Researcher: The target is Phd, the prevent host death antitoxin from Bradyrhizobium, and the binder is a nanobody, numbered sequentially along its chain.

Target sequence: MSADDYAEMAEHYRRAKEATKDDFTRRFLEQMERSFRVLAASEAVLEGSRRTRDELERSPSKGPSDEP

Starting nanobody: EVQLVESGGGLVQAGGSLRLSCAASGFTGSFILSGWYRQAPGKQRVVVASIANFGVTKYPDSVKGRFTISRDNAKNTVYLQMNSLKPEDTAVYYCAKAALDDPYEWHWGQGTQVTVSS

Predicted starting complex, target first:
Amino acid sequence: MSADDYAEMAEHYRRAKEATKDDFTRRFLEQMERSFRVLAASEAVLEGSRRTRDELERSPSKGPSDEP
Amino acid sequence: EVQLVESGGGLVQAGGSLRLSCAASGFTGSFILSGWYRQAPGKQRVVVASIANFGVTKYPDSVKGRFTISRDNAKNTVYLQMNSLKPEDTAVYYCAKAALDDPYEWHWGQGTQVTVSS
Repeated sequence: MSADDYAEMAEHYRRAKEATKDDFTRRFLEQMERSFRVLAASEAVLEGSRRTRDELERSPSKGPSDEP
Repeated sequence: EVQLVESGGGLVQAGGSLRLSCAASGFTGSFILSGWYRQAPGKQRVVVASIANFGVTKYPDSVKGRFTISRDNAKNTVYLQMNSLKPEDTAVYYCAKAALDDPYEWHWGQGTQVTVSS
């Protein structure tokens, strides 16, 4: 799942929490929202790093490199 | 239209076990939360098990260690394994699910009776 997918899931849980009156269920939904927020942040860092590495290895700079 | 159908209820002696099933139909997406609720005569409906994404579960203390919720995402089915049943567990058990892509609406089944004799 992408970082955006995790963030979207967190928002779904946040809104479901606002629609629920039962305290037990509200606390569970809050736990789920928080967990997806953490996953989104972690995945965003990993995706950025992986994409940058893949681009450099597969498609080096479009212009030729003149320097050693 | 989303339909939830519970099955597996019945009469059982104290100390026994039952397994409830809840199959969803009329829905092609995912559920962000599924749960089992029960309502005893004259009492409010209360949650007894919940399951969310990646298999995260939660139970109130009254059933913890005795009840286990699980699911099969390919079949859109959730299960409740109930062990060490007590007369106090006698109730109508309902399956409930919240759809991922809908406006946070809960869908409920019609209920299945569980009766635990002493």

What is the site like?

Modeller: It is mostly helical, running from target M1 to F36. It mixes aromatic residues such as Y13, F24 and F28 with small or polar ones such as H12, A16 and T25. Every structure here is computed, so each effect on binding is a prediction rather than a measurement.

Researcher: Each step changes the best binder so far, our baseline. How does A52->N in CDR2 rank against the start?

Modeller: About level in predicted binding, so the start stays. Neither version can be placed reliably on the target, leaving no contacts to compare.

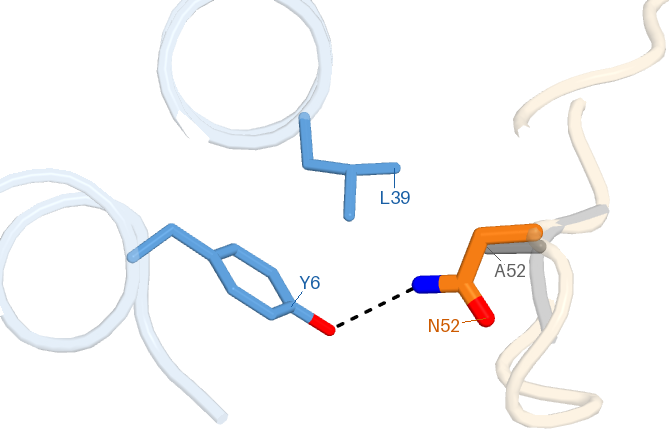
A52->N is shown near target Y6 and L39, with the old binder laid onto the new pose, the old side chain gray, the new one orange and target residues blue. In every panel, a dashed line is a polar contact in that particular model; the text follows the consensus of the predictions, so the two can differ.

Researcher: Does S50->T in CDR2 cost us anything?

Modeller: Yes, predicted binding falls, so serine stays. Threonine keeps the hydroxyl and adds a methyl branch near the backbone, but without a dependable pose for either design, the cause is unclear.

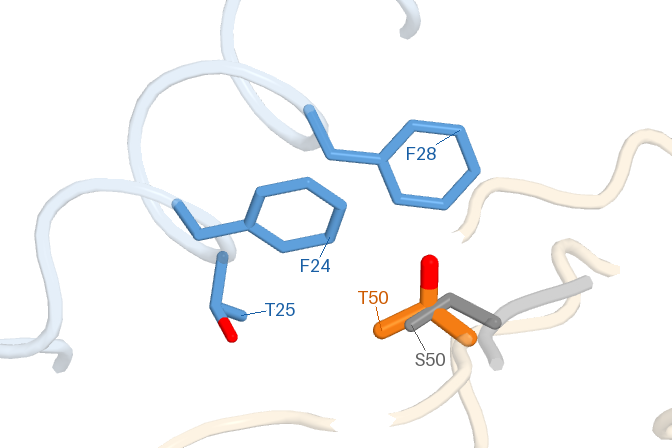
S50->T is shown with target F24, T25 and F28.

Researcher: How would you rate F31->Y + A52->S + A99->P, one change in each CDR?

Modeller: Most likely a large benefit, and this becomes the baseline. A credible pose now emerges, with binder S52 resting against target Y13 and M32. Binder Y31 and P99 make no consistent contact. Proline might stiffen CDR3, but no single change can take the credit.

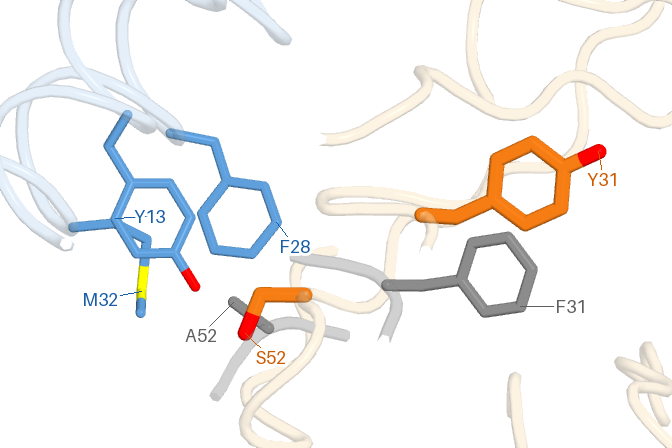
A52->S and F31->Y are shown with target Y13, F28 and M32.

Researcher: Does L33->P in CDR1 weaken or strengthen the grip?

Modeller: It weakens the predicted grip greatly, so leucine stays. Binder L33 lies against target F28 and L29, whereas the variant has no reliable placement. Proline probably removes that hydrophobic fit, and it may distort the backbone.

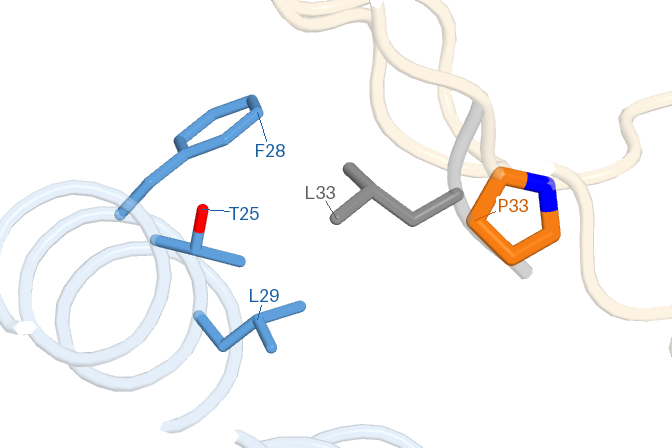
L33->P is laid onto the earlier design's pose beside target T25, F28 and L29.

Researcher: Where does Y31->F + V56->I + K58->E rank?

Modeller: Far below the baseline in predicted binding, with no clear pose, so it is dropped. In the baseline's CDR2, V56 meets target F28 and M32, while K58 lies along target F24 and F28 and hydrogen-bonds to Q31. Extra bulk or the reversed charge could upset this patch. Binder Y31 has no regular contact to lose.

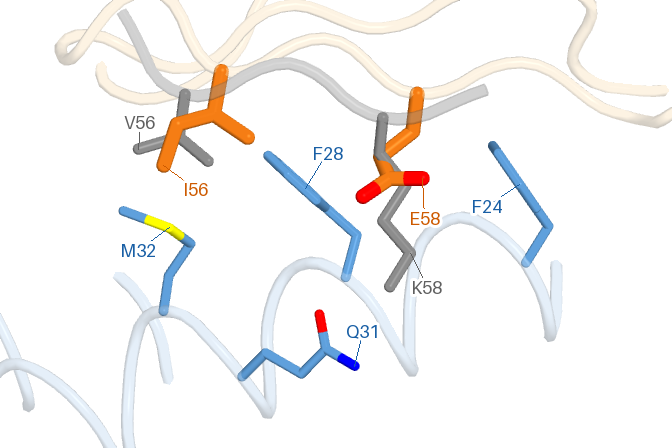
K58->E and V56->I are shown with target F24, F28, Q31 and M32.

Researcher: Does A98->L in CDR3 cost any binding?

Modeller: No, it gains predicted binding and becomes the baseline. Alanine has no lasting contact, while leucine reaches target A16, plausibly filling space beside that small residue. Binder I32 also gains A16, and binder Y104 gains a hydrogen bond to target H12 and contact with R15. In exchange, binder S52 eases off target M32, and binder P103 leaves R15 and A16.

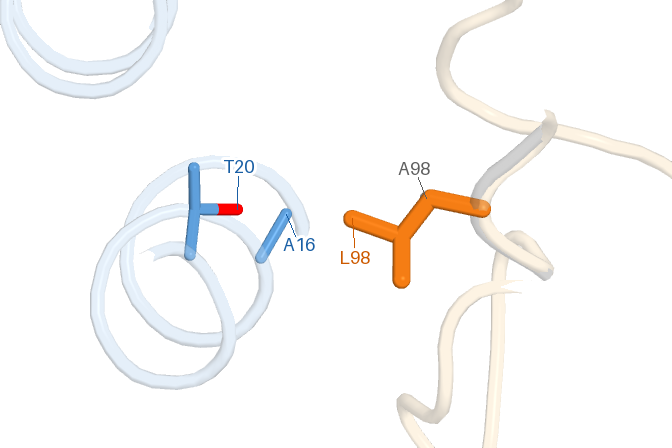
A98->L is shown with target A16 and T20.

Researcher: How do you rate I32->L in CDR1?

Modeller: Harmful, most likely, so isoleucine stays. It spans target M9, H12, Y13 and A16, whereas leucine keeps only H12 and Y13, adding a backbone hydrogen bond to Y13. Binder L98 also loses A16. The two side chains are isomers, so shape appears to matter.

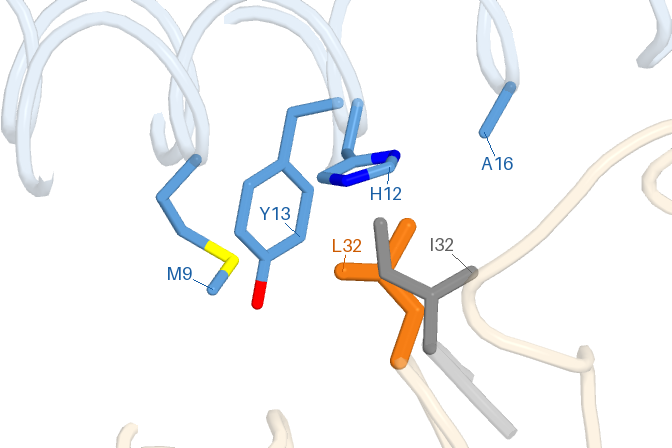
I32->L is shown with target M9, H12, Y13 and A16.

Researcher: Does K58->I + L98->S + W106->I tighten or loosen the hold?

Modeller: It loosens the predicted hold severely and is set aside. The pose becomes uncertain. Baseline W106, in CDR3, sits against target T20 and T25 and hydrogen-bonds to T20 and the A19 backbone. Isoleucine's side chain cannot replace those bonds or lysine's bond to Q31, and serine probably falls short of A16. Their separate costs are unknown.

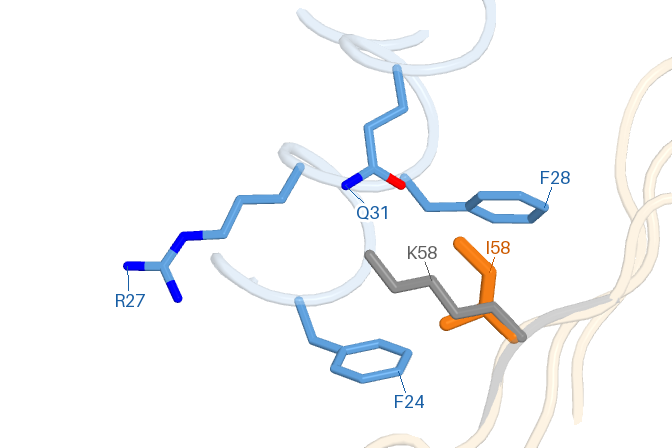
K58->I is laid onto the earlier design's pose beside target F24, R27, F28 and Q31.

Researcher: How does W106->G alone rank?

Modeller: Far below the baseline in the predictions, so tryptophan stays. Glycine gives up the contacts with target A19, T20 and T25, and binder I32 and L98 both lose A16. Binder P103 gains contacts nearby without compensating. The indole ring seems to anchor the surrounding interface.

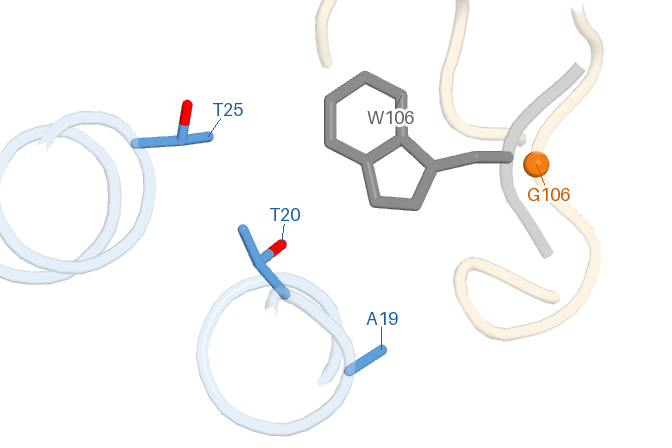
W106->G is shown with target A19, T20 and T25.

Researcher: Is there a cost to S50->R + Y59->R + L100->Y?

Modeller: Yes, a large predicted loss, with no trustworthy pose, so none is kept. In the baseline, S50 touches target F28, Y59 grazes F24, and L100 in CDR3 holds H12 through packing and a backbone hydrogen bond. Crowding by arginine at 50 or tyrosine at 100 is possible, but neither is isolated.

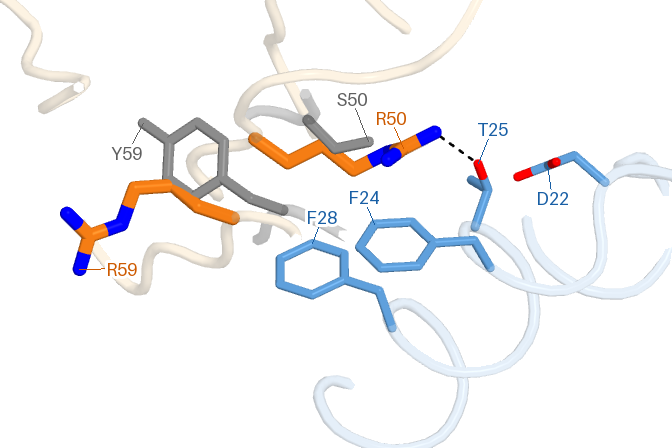
S50->R and Y59->R are shown with target D22, F24, T25 and F28.

Researcher: What is your rating of N53->S + L98->K + D101->N?

Modeller: Most likely very harmful, so the baseline stands. Binder S53 in CDR2 still hydrogen-bonds to target Y13, K98 still reaches A16, and position 101 loses only a faint touch on H12. Elsewhere, binder I32 loses target A16, F54 loses M9, and Y37 loses its hydrogen bond to T25. A charge beside nonpolar A16 may be costly, though that is an inference.

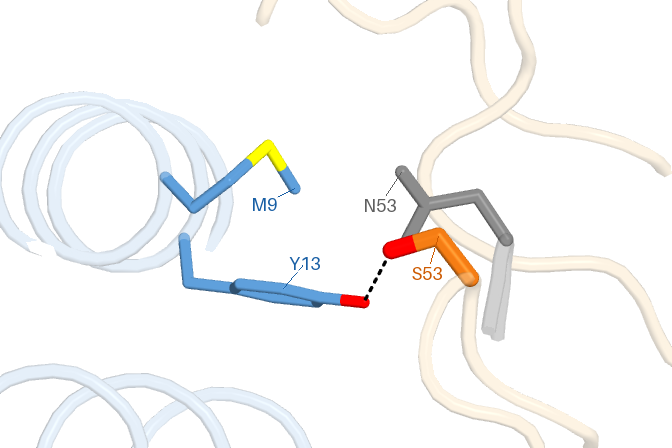
N53->S is shown with target M9 and Y13.

Researcher: Does I51->L in CDR2 weaken or strengthen the grip?

Modeller: Neither, the predicted grip is essentially unchanged, and isoleucine stays. Both residues only brush target F28. Neighbouring binder S52 settles against F28 and M32 without evident benefit.

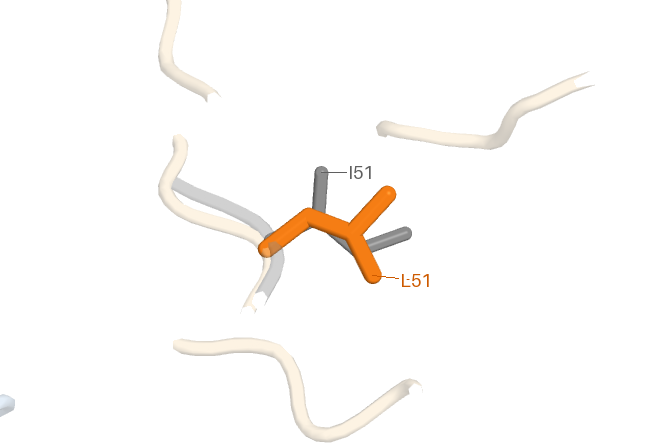
I51->L is shown with no target residue close enough to draw.

Researcher: Where does I32->S + I51->L + Y59->M rank?

Modeller: Below the baseline in predicted binding, so it is dropped. Binder S32 hydrogen-bonds to target H12 and Y13 but gives up M9 and A16, while positions 51 and 59 remain marginal. Since I51->L alone is neutral, lost hydrophobic coverage at 32 is a reasonable suspect.

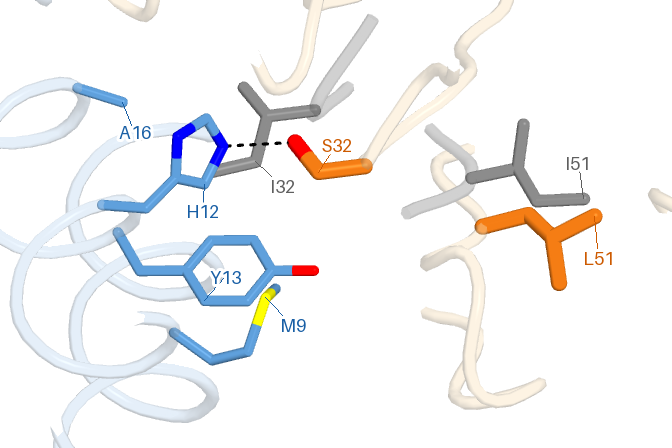
I32->S and I51->L are shown with target M9, H12, Y13 and A16.

Researcher: Does Y31->F + S52->A + P103->D cost us anything?

Modeller: No, predicted binding holds, and the baseline stays. Binder positions 31 and 103 have no persistent contact before or after. A52 rests on target Y13 and F28, which serine only skims, while binder L100 loses its backbone bond to H12. The earlier Y31 and S52 therefore look dispensable in this setting.

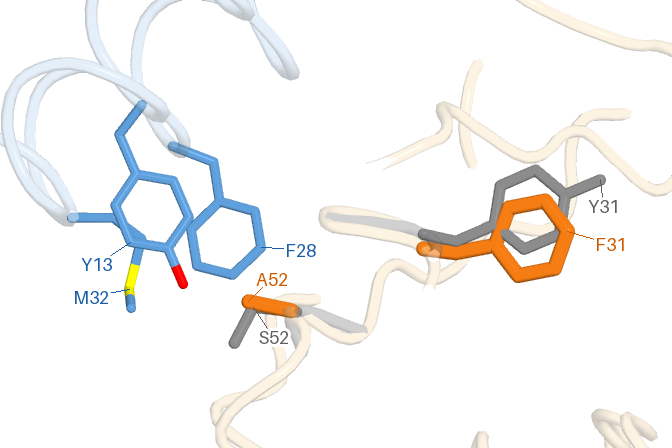
S52->A and Y31->F are shown with target Y13, F28 and M32.

Researcher: How would you rate Y104->W in CDR3?

Modeller: Probably harmful, so tyrosine stays. It hydrogen-bonds to target H12 and lies against R15 and A16, while tryptophan retains only R15. The larger ring lacks the hydroxyl and may fit this stretch of helix less well.

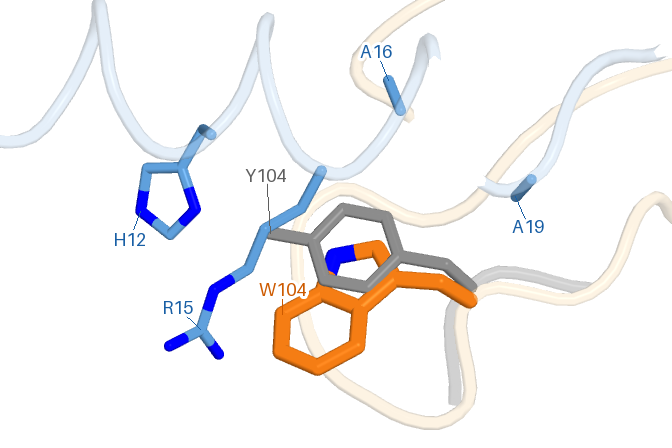
Y104->W is shown with target H12, R15, A16 and A19.

Researcher: Does S50->Q + F54->P + L100->H strengthen or weaken binding?

Modeller: Neither, by prediction, so the baseline remains. Binder Q50 keeps target F28 and adds F24 and T25, hydrogen-bonding to the latter. In CDR2, P54 trades target M1 and M9 for M32 while keeping F36, and binder H100 preserves the H12 contacts. Hydrogen bonds from binder N53 and K58 disappear, so gains and losses may cancel.

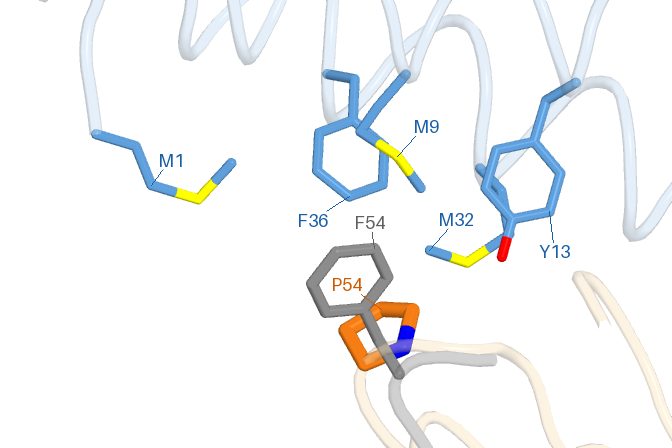
F54->P is shown with target M1, M9, Y13, M32 and F36.

Researcher: How does Y59->F in CDR2 rank?

Modeller: Level with the baseline in the predictions, so it is not adopted. Either ring only grazes target F24, suggesting the hydroxyl matters little. A new hydrogen bond from binder Y37 to target D22 brings no clear advantage.

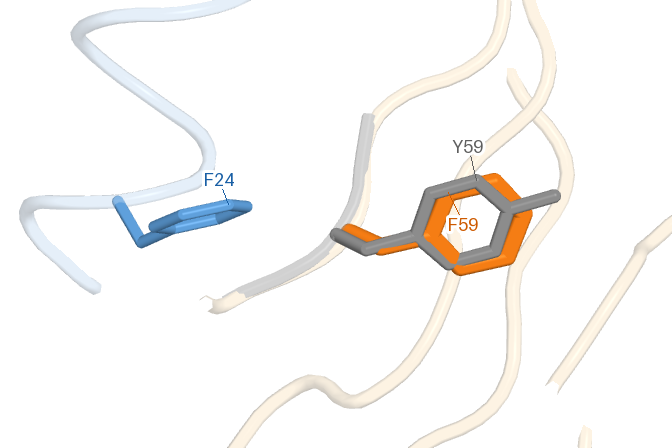
Y59->F is shown with target F24.

Researcher: Is there a price for N53->V + K58->W + L100->T?

Modeller: Yes, a steep fall in predicted binding, so all are discarded. Valine's side chain cannot reproduce asparagine's hydrogen bond to target Y13, and the other changes alter residues that meet target F24, F28, Q31 and H12. With no convincing pose, the cause stays unresolved.

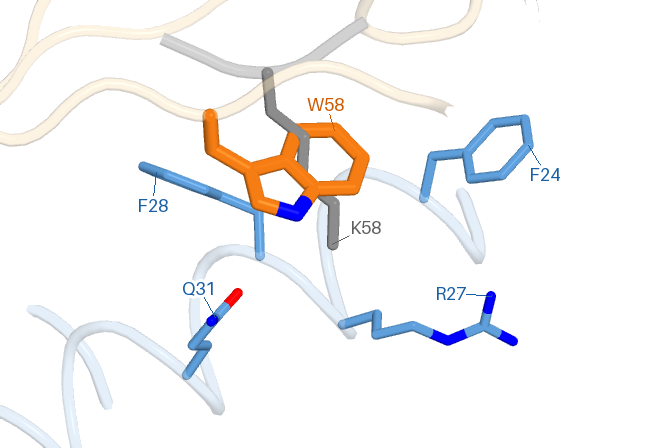
K58->W, one of these changes, is shown with target F24, R27, F28 and Q31.

Researcher: How do you rate K58->W by itself?

Modeller: Harmful, most likely, though less so than the combination, and lysine stays. Tryptophan still covers target F24 and F28 but touches Q31 without a hydrogen bond. Binder L100 also loses its backbone bond to H12. Lysine's flexible stem and polar tip seem better suited here.

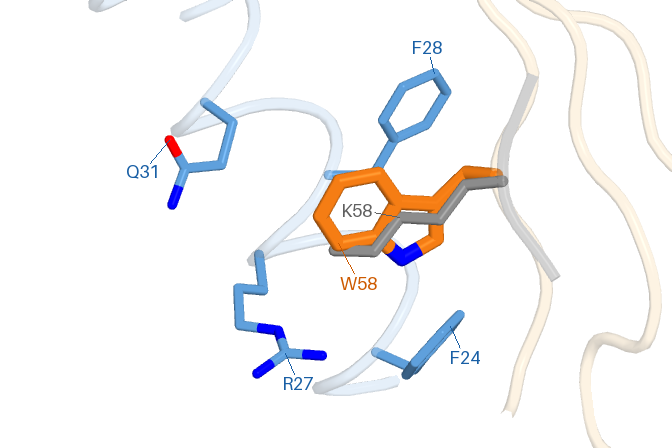
K58->W is shown with target F24, R27, F28 and Q31.

Researcher: Which design is best overall?

Modeller: The one carrying F31->Y + A52->S + A98->L + A99->P. Its predicted binding is far better than the start's, with moderate confidence in the interface.

Final sequence: EVQLVESGGGLVQAGGSLRLSCAASGFTGSYILSGWYRQAPGKQRVVVASISNFGVTKYPDSVKGRFTISRDNAKNTVYLQMNSLKPEDTAVYYCAKLPLDDPYEWHWGQGTQVTVSS

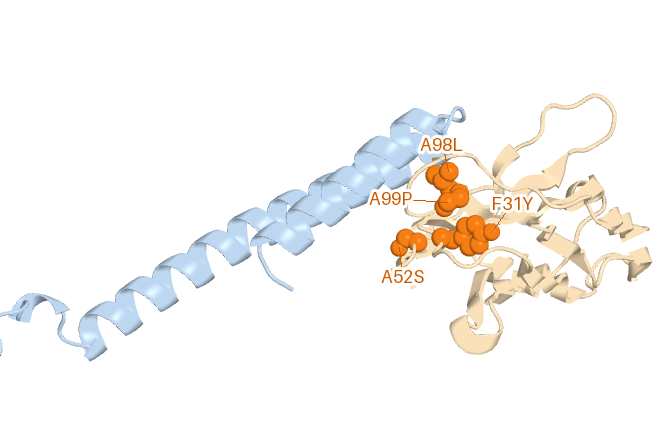
The whole final complex is shown with the target pale blue, the binder pale orange and side chains that differ from the start as orange spheres.

Researcher: What does this target want from a binder?

Modeller: The predictions favor closely fitted hydrophobic side chains supported by hydrogen bonds. Along target M9 to T20, they favor binder I32 for its shape, L98 for its reach to A16, and Y104 and W106 as rings that both pack and hydrogen-bond. Binder N53 adds a bond to target Y13.

Around target F24 to M32, they favor nonpolar binder L33 and the long, polar-tipped K58. Binder S50, V56 and framework Y37, V47 and P60 complete that surface, though those framework residues are never varied. P99 accompanies the large gain, but its own role is not isolated.

Binder positions 31, 51, 52, 59 and 103 tolerate some substitution, as do 50, 54 and 100 in one combination. The predictions argue against proline at 33, glycine at 106, leucine at 32 and tryptophan at 58 or 104. Added bulk seems to pay where it reaches unused surface while preserving the hydrogen bonds around it.